# Side-chain replacements in a nanobody against PAX interacting protein 1

The nanobody covers a surface of PAX interacting protein 1 made largely of loops, with stretches of helix and strand, where hydrophobic side chains lie among charged ones. All structures and binding effects described here are computed predictions, not measurements.

Target sequence: MSEPAPEVPEELFREVKYYAVGDIDPQVIQLLKAGKAKEVSYNALASHIISEDGDNPEVGEAREVFDLPVVKPSWVTLSVQCGTLLPLRDPSFVQAMSVV

Starting nanobody sequence: QVQLVESGGGLVQPGGSLRLSCVASGFTLSDYPNDSMGWFRQAPGKEREGLSRISLSSSGKTSYSDSVKGRFTISRDNAKNTVYLQMNSLKPEDTAVYYCARKEINYDRGYARIYWGQGTQVTVSS

Computed backbone of the complex, before any changes:
Amino acid sequence: MSEPAPEVPEELFREVKYYAVGDIDPQVIQLLKAGKAKEVSYNALASHIISEDGDNPEVGEAREVFDLPVVKPSWVTLSVQCGTLLPLRDPSFVQAMSVV
Amino acid sequence: QVQLVESGGGLVQPGGSLRLSCVASGFTLSDYPNDSMGWFRQAPGKEREGLSRISLSSSGKTSYSDSVKGRFTISRDNAKNTVYLQMNSLKPEDTAVYYCARKEINYDRGYARIYWGQGTQVTVSS
Repeated sequence: MSEPAPEVPEELFREVKYYAVGDIDPQVIQLLKAGKAKEVSYNALASHIISEDGDNPEVGEAREVFDLPVVKPSWVTLSVQCGTLLPLRDPSFVQAMSVV
Repeated sequence: QVQLVESGGGLVQPGGSLRLSCVASGFTLSDYPNDSMGWFRQAPGKEREGLSRISLSSSGKTSYSDSVKGRFTISRDNAKNTVYLQMNSLKPEDTAVYYCARKEINYDRGYARIYWGQGTQVTVSS
């Protein structure tokens, strides 16, 4: 059964400009779009990087050169469940910085 | 309102230097230690690319894209509420509109924003 997510607050992700790294579950992308997020074409233009893999070189550049928050897909799903953007400090859904 | 105004662009020969300035108004750089300032550029027909960043924390940590590392230097002067980009060894490929930006991050509220300046044209031509 595929249903739109009417429980996604209409503009929950309005200020999110995301860049996805790697294979991200299409349902997560649907939630972002339902909350009015915008996809951007460069990691440096993003507000949030979405990645399962904190060790990907593209994530490393975003974090180290452009100081962008890198979140796991769970940040998106949990923010929807809570009805508000979750904090960017919790390692449960924010990727830890790679050792460099 | 947050405003960023770039200046210092112009026409320069290959190998030359320019110093860009970005004057901030509507906020004070030192009041936002979690934020950063950066320089971006956009050439005709291309997407905007990030060049450099400086932390507004006391550390003042800087970072550079590989395309400009070693040639460009970002700095800031809190007393003048200004960020600079010193550009040396300029090449025709550096021709672009250069934008100053502020990246605001609110870790507790989960959002990040970017505020753009108006841009200043840099043309490197022999």

Residues are numbered sequentially along each chain, not by an antibody convention. Each variant is compared with the template, the best design so far.

## K61G

The binder's Lys61, in CDR2, has no steady contact with the target. True or false: K61G changes predicted binding very little.

Result: True, and the template stays. Gly61 makes no steady contact either. A few interactions elsewhere disappear at no evident cost, including a salt bridge from binder Arg53 to target Asp67.

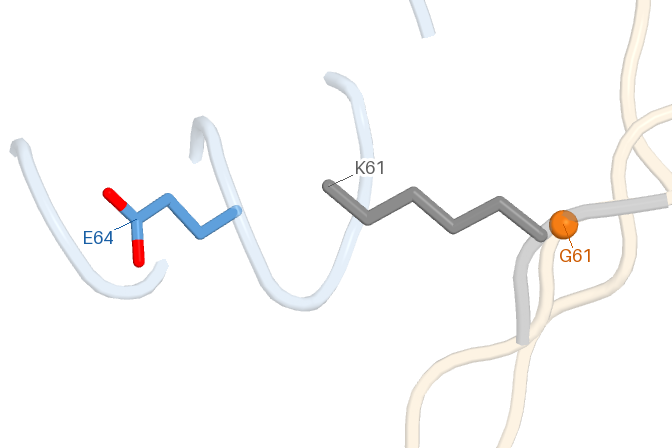
K61G near target Glu64, with the old side chain gray, the new one orange and target residues blue. Throughout, dashed lines are the polar contacts of just the one model drawn; the description keeps to bonds found in a majority of the models.

## Y111N

Tyr111, in CDR3, grazes target Glu15, His48, Leu85 and Leu88. Does Y111N hurt or help predicted binding?

Result: It hurts. The variant cannot be placed reliably on the target, and tyrosine's faint contacts do not explain the loss. Its ring may support the loop's shape.

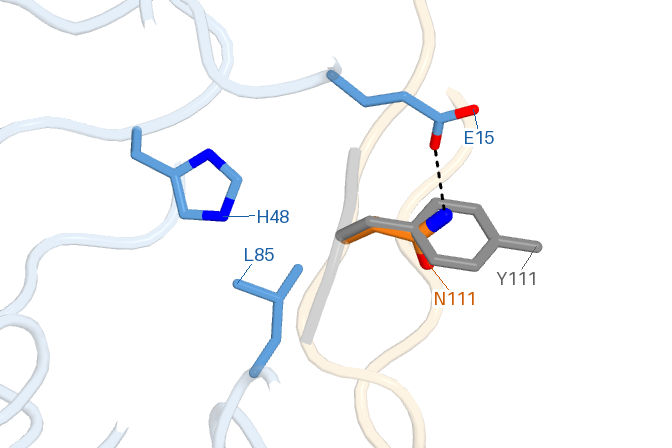
Y111N beside target Glu15, His48 and Leu85.

## G110S

The backbone of Gly110, in CDR3, hydrogen-bonds to target His48. If we make G110S, do we lose predicted affinity?

Result: Yes, it falls sharply, and no dependable binding mode emerges. The loop may need glycine's small size or its unusual range of backbone angles.

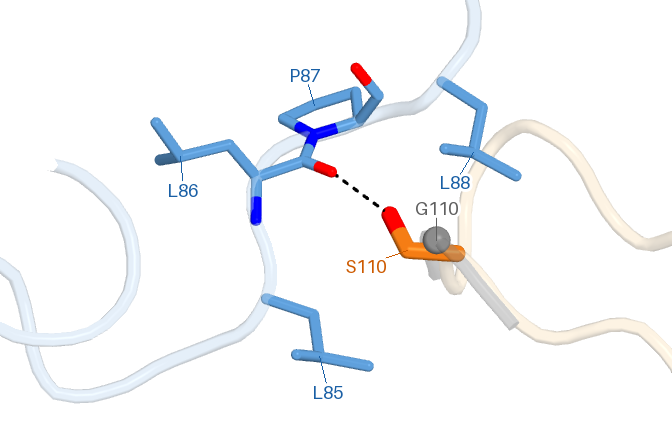
G110S beside target Leu85, Leu86, Pro87 and Leu88.

## K103L

Lys103, in CDR3, rests against target Leu68. Is K103L tolerated without loss of predicted affinity?

Result: Yes, and predicted affinity even improves greatly, so this variant becomes the template. Leu103 meets target Leu45 and Ser47, and the binder shifts. Its Arg53 gives up the salt bridge to target Asp67, instead contacting Leu45 and hydrogen-bonding to the backbone of Tyr42 and Ala46. A nonpolar side chain probably suits this leucine-lined patch better than a charge does, and the rearrangement may contribute.

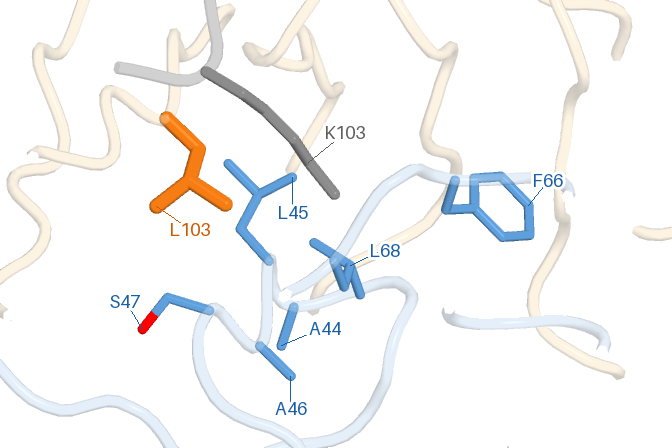
K103L among target Leu45, Ser47, Phe66 and Leu68.

## R53A

Arg53, in CDR2, now bonds to the backbone of target Tyr42 and Ala46 and lies against Leu45 and Leu68. True or false: R53A changes predicted binding very little.

Result: False; modelled binding deteriorates severely, and the binder's placement becomes uncertain. The likely reason is that alanine has neither arginine's reach nor its side-chain hydrogen-bond donors.

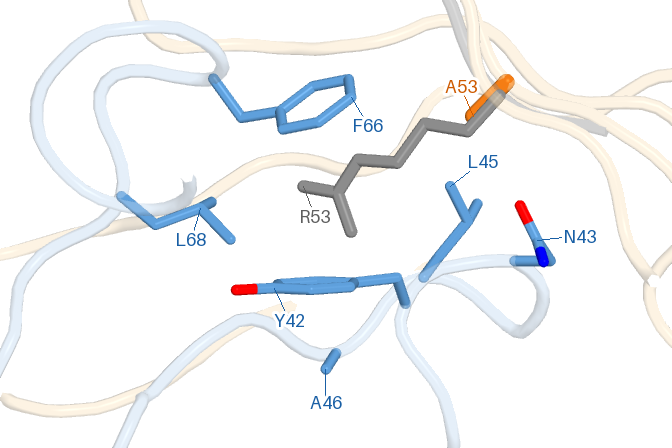
R53A, laid onto the template's pose, near target Tyr42, Leu45, Ala46 and Leu68.

## Y111R

In the Leu103 template, the binder's Tyr111 brushes target Glu15, His48 and Leu85. Does Y111R hurt or help predicted binding?

Result: It hurts badly. Although arginine could in principle pair with Glu15, no convincing complex forms. As with asparagine, losing the aromatic ring may unsettle CDR3.

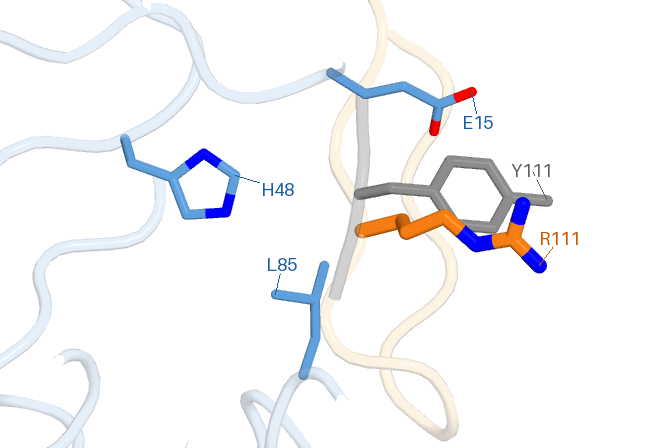
Y111R beside target Glu15, His48 and Leu85.

## L103T

The binder's Leu103 sits against target Leu45 and Ser47. If we make L103T, do we lose predicted affinity?

Result: Yes, it falls steeply. Thr103 keeps the Leu45 contact but loses Ser47. Threonine brings a hydroxyl and a branch next to the backbone, either of which may fit this patch poorly.

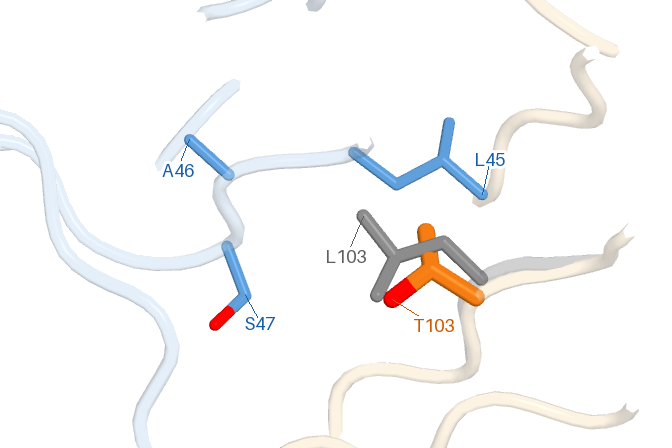
L103T facing target Leu45, Ala46 and Ser47.

## Y107H

Tyr107, in CDR3, nestles against target Pro69, Leu88 and Arg89. It also hydrogen-bonds to the backbone of Asp67 and pairs backbone to backbone with Leu88. Is Y107H tolerated without loss of predicted affinity?

Result: No, the predicted loss is large, and the variant has no trustworthy pose. The smaller, more polar histidine probably cannot fill the same space or reach Asp67.

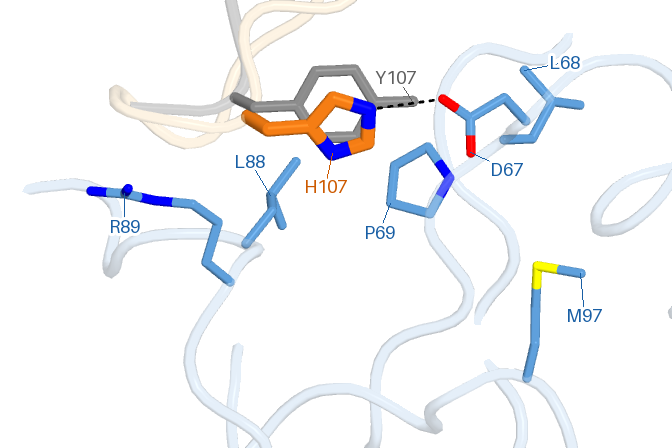
Y107H among target Asp67, Pro69, Leu88 and Arg89.

## K61G in the Leu103 template

With the binder shifted, its Lys61 leans on target Val65 and Phe66. True or false: compared with this template, K61G changes predicted binding very little.

Result: False; predicted binding improves, and K61G/K103L becomes the template. Gly61 only skims those two residues. A long, charged side chain may be a burden against this hydrophobic stretch of helix, which would explain why the same replacement is neutral when lysine has no steady contact.

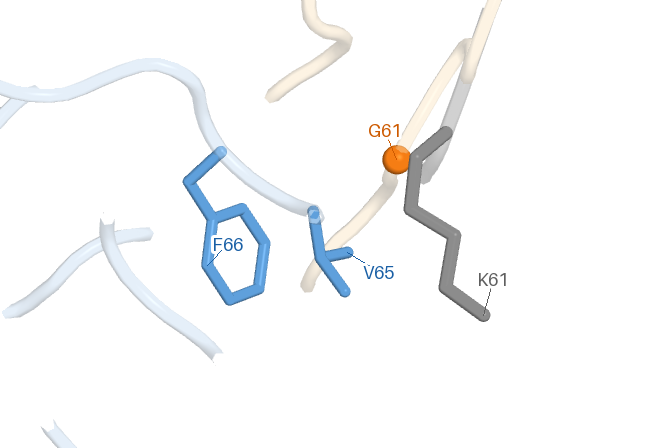
K61G beside target Val65 and Phe66.

## I114W

Ile114, in CDR3, contacts target Lys17 and Leu45. Does I114W hurt or help predicted binding?

Result: It hurts greatly. Trp114 makes only glancing contact with target Leu45, Ala46 and Ser47, while binder Arg53 loses its hold on target Tyr42 and Leu45. The bulky ring appears to disturb the fit beyond its own position.

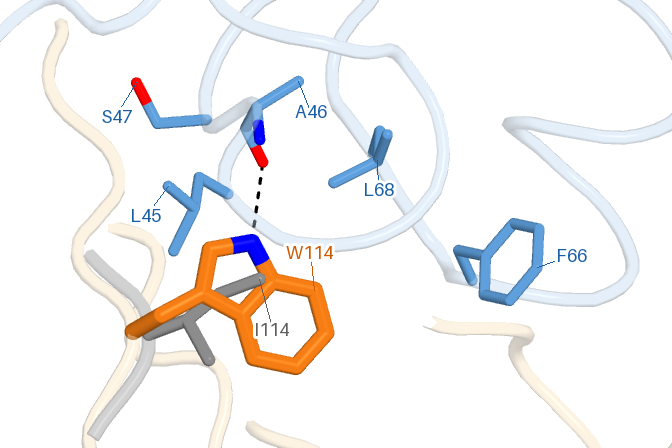
I114W, with the old binder laid onto the new pose, near target Leu45, Ala46 and Ser47.

## Y111R in the K61G/K103L template

The binder's Tyr111 now rests on target Glu15. If we make Y111R here, do we lose predicted affinity?

Result: Yes, it drops sharply. Arg111 keeps that contact and adds a salt bridge to Glu15, but binder Arg113 stops packing against Glu15, as does binder Arg53 against target Tyr42. Arg111 and Arg113 may compete for one glutamate, and the new bridge apparently cannot make up for the missing ring.

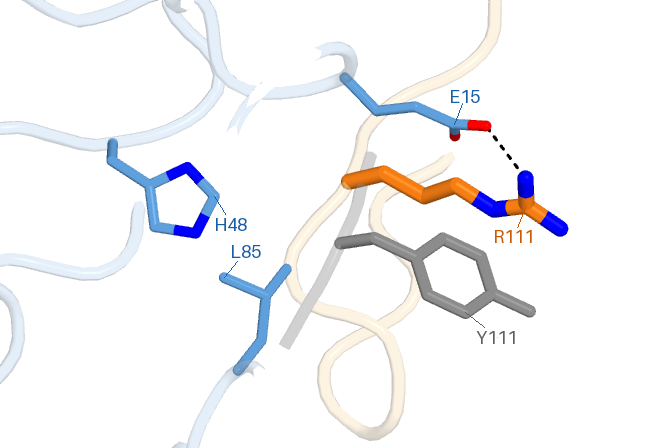
Y111R with target Glu15, His48 and Leu85.

## G61R

The binder's Gly61 lies just within reach of target Val65 and Phe66. Is G61R tolerated without loss of predicted affinity?

Result: No, predicted affinity is lost, even though Arg61 touches target Glu64 and Val65 and hydrogen-bonds to the Glu64 backbone. As with lysine, confining a long, positively charged side chain here may cost more than its contacts return.

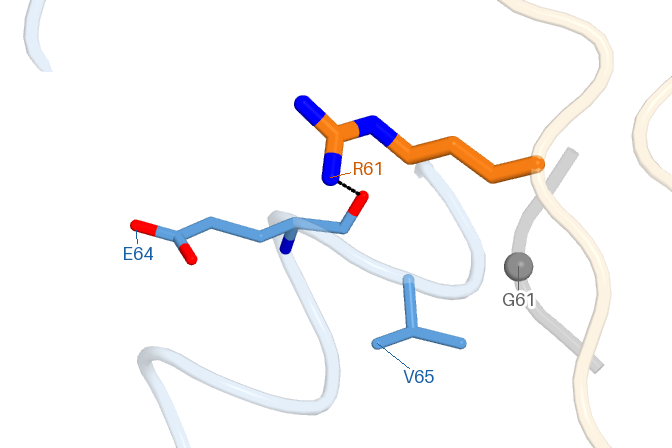
G61R beside target Glu64 and Val65.

## G110A

The binder's Gly110 still holds target His48 through a backbone hydrogen bond. True or false: G110A changes predicted binding very little.

Result: False; computed binding deteriorates greatly. Ala110 keeps the bond and gains contact with target Leu85 and Leu88, while binder Arg53 no longer lies against target Tyr42. Even a methyl group may crowd this spot or strain the loop, consistent with the serine result.

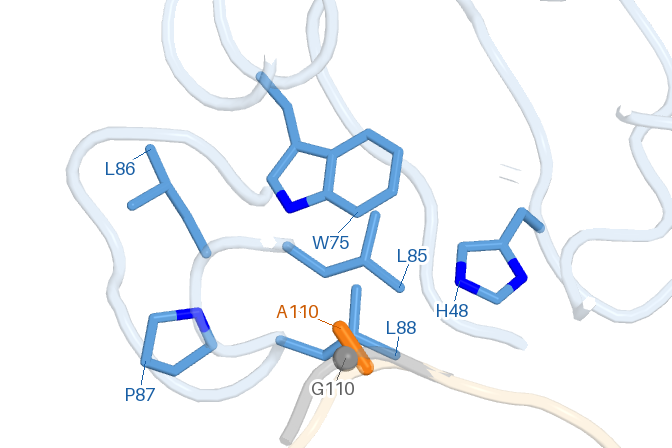
G110A among target His48, Trp75, Leu85 and Leu88.

## L103A

The binder's Leu103 continues to touch target Leu45 and Ser47. Does L103A hurt or help predicted binding?

Result: Neither, so the template keeps leucine. Ala103 contacts only Leu45, just as threonine does, so losing Ser47 is unlikely to explain threonine's large penalty. Although the templates differ, the comparison suggests that nonpolar character matters more here than size.

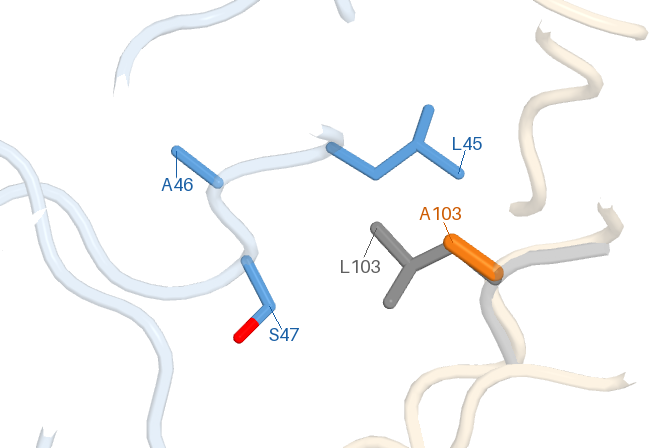
L103A facing target Leu45, Ala46 and Ser47.

## S59W

Ser59, in CDR2, hydrogen-bonds to target Asp67 and to the backbone of Val65. If we make S59W, do we lose predicted affinity?

Result: Yes, by a wide margin, and the binder's position cannot be resolved with confidence. Tryptophan removes the hydroxyl and is probably too large for such a close polar contact.

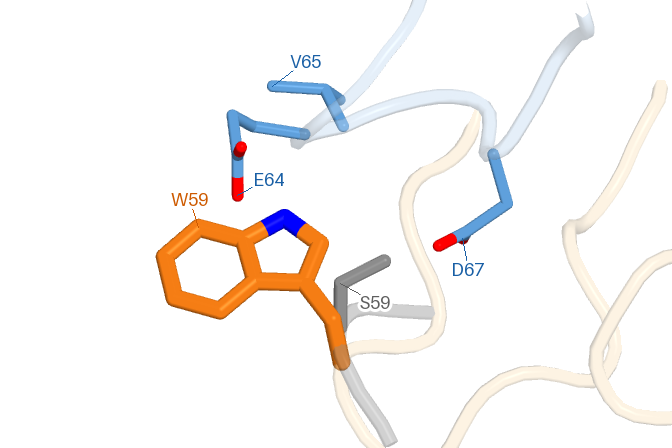
S59W, laid onto the template's pose, near target Glu64, Val65 and Asp67.

## G110M

The binder's Gly110 meets target His48 with its backbone alone. Is G110M, which adds a flexible hydrophobic side chain, tolerated without loss of predicted affinity?

Result: No, expected affinity falls heavily, and no reliable pose is found. Serine, alanine and methionine all fare poorly, which points to trouble with having a side chain at all, whatever its polarity.

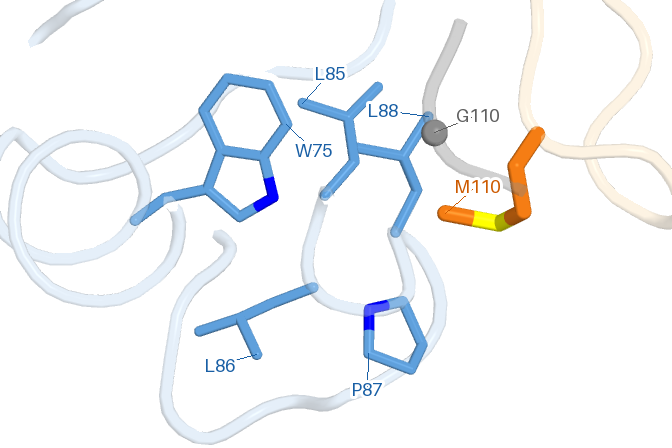
G110M near target Trp75, Leu85 and Leu88.

## S55W

Ser55, in CDR2, touches target Phe66 and hydrogen-bonds to Asp67. True or false: S55W changes predicted binding very little.

Result: False; predicted binding deteriorates sharply. Trp55 lies against target Phe66 and Leu68 and bonds to the Phe66 backbone. However, neither it nor binder Ser57 now bonds to target Asp67, and binder Arg53 loses its packing with target Tyr42 and Leu68. The ring seems to gain its contacts at the expense of a more valuable network.

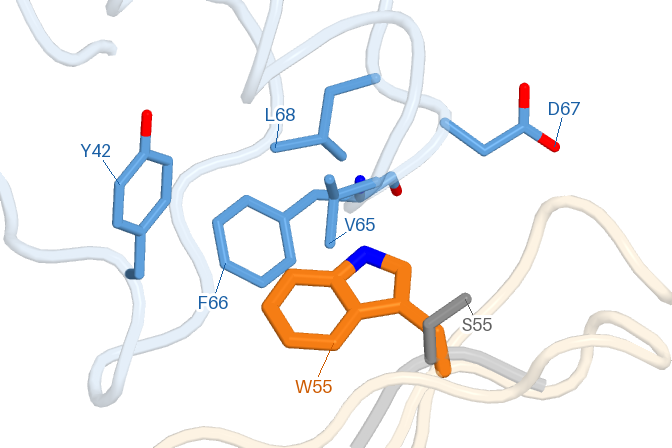
S55W among target Tyr42, Phe66, Asp67 and Leu68.

## What this target wants from a binder

The best design overall is K61G/K103L, which has a confidently modelled interface and is predicted to bind far better than the starting nanobody.

Final sequence: QVQLVESGGGLVQPGGSLRLSCVASGFTLSDYPNDSMGWFRQAPGKEREGLSRISLSSSGGTSYSDSVKGRFTISRDNAKNTVYLQMNSLKPEDTAVYYCARLEINYDRGYARIYWGQGTQVTVSS

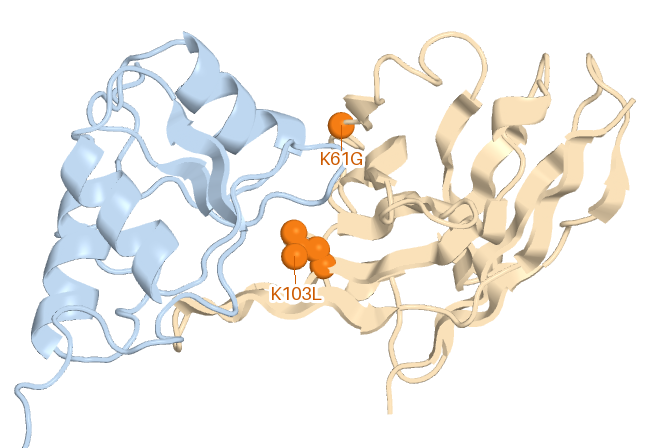
The final complex, with the target pale blue, the binder pale orange and the K61G/K103L replacements as orange spheres.

In CDR2, the predictions favor Arg53, which reaches the backbone of target Tyr42 and Ala46 while lying across Leu45 and Leu68. They also favor small hydrogen-bonding side chains around target Asp67, supplied by binder Ser55, Ser59 and the untested Ser57. At binder position 61, glycine does better in this pose than lysine or arginine.

In CDR3, they favor nonpolar leucine or alanine at 103 and isoleucine over tryptophan at 114, both positions facing target Leu45. They prefer binder Tyr107 against target Pro69, Leu88 and Arg89, along with glycine at 110 and tyrosine at 111. Binder Asp108 and Arg113 add salt bridges to target Arg89 and Glu15, respectively, though no variant replaces them.

The predictions argue against lysine or threonine at binder position 103, a side chain at 110, and tryptophan at 55, 59 or 114. On this surface, a new contact is a poor guide to predicted affinity, especially when it displaces existing ones.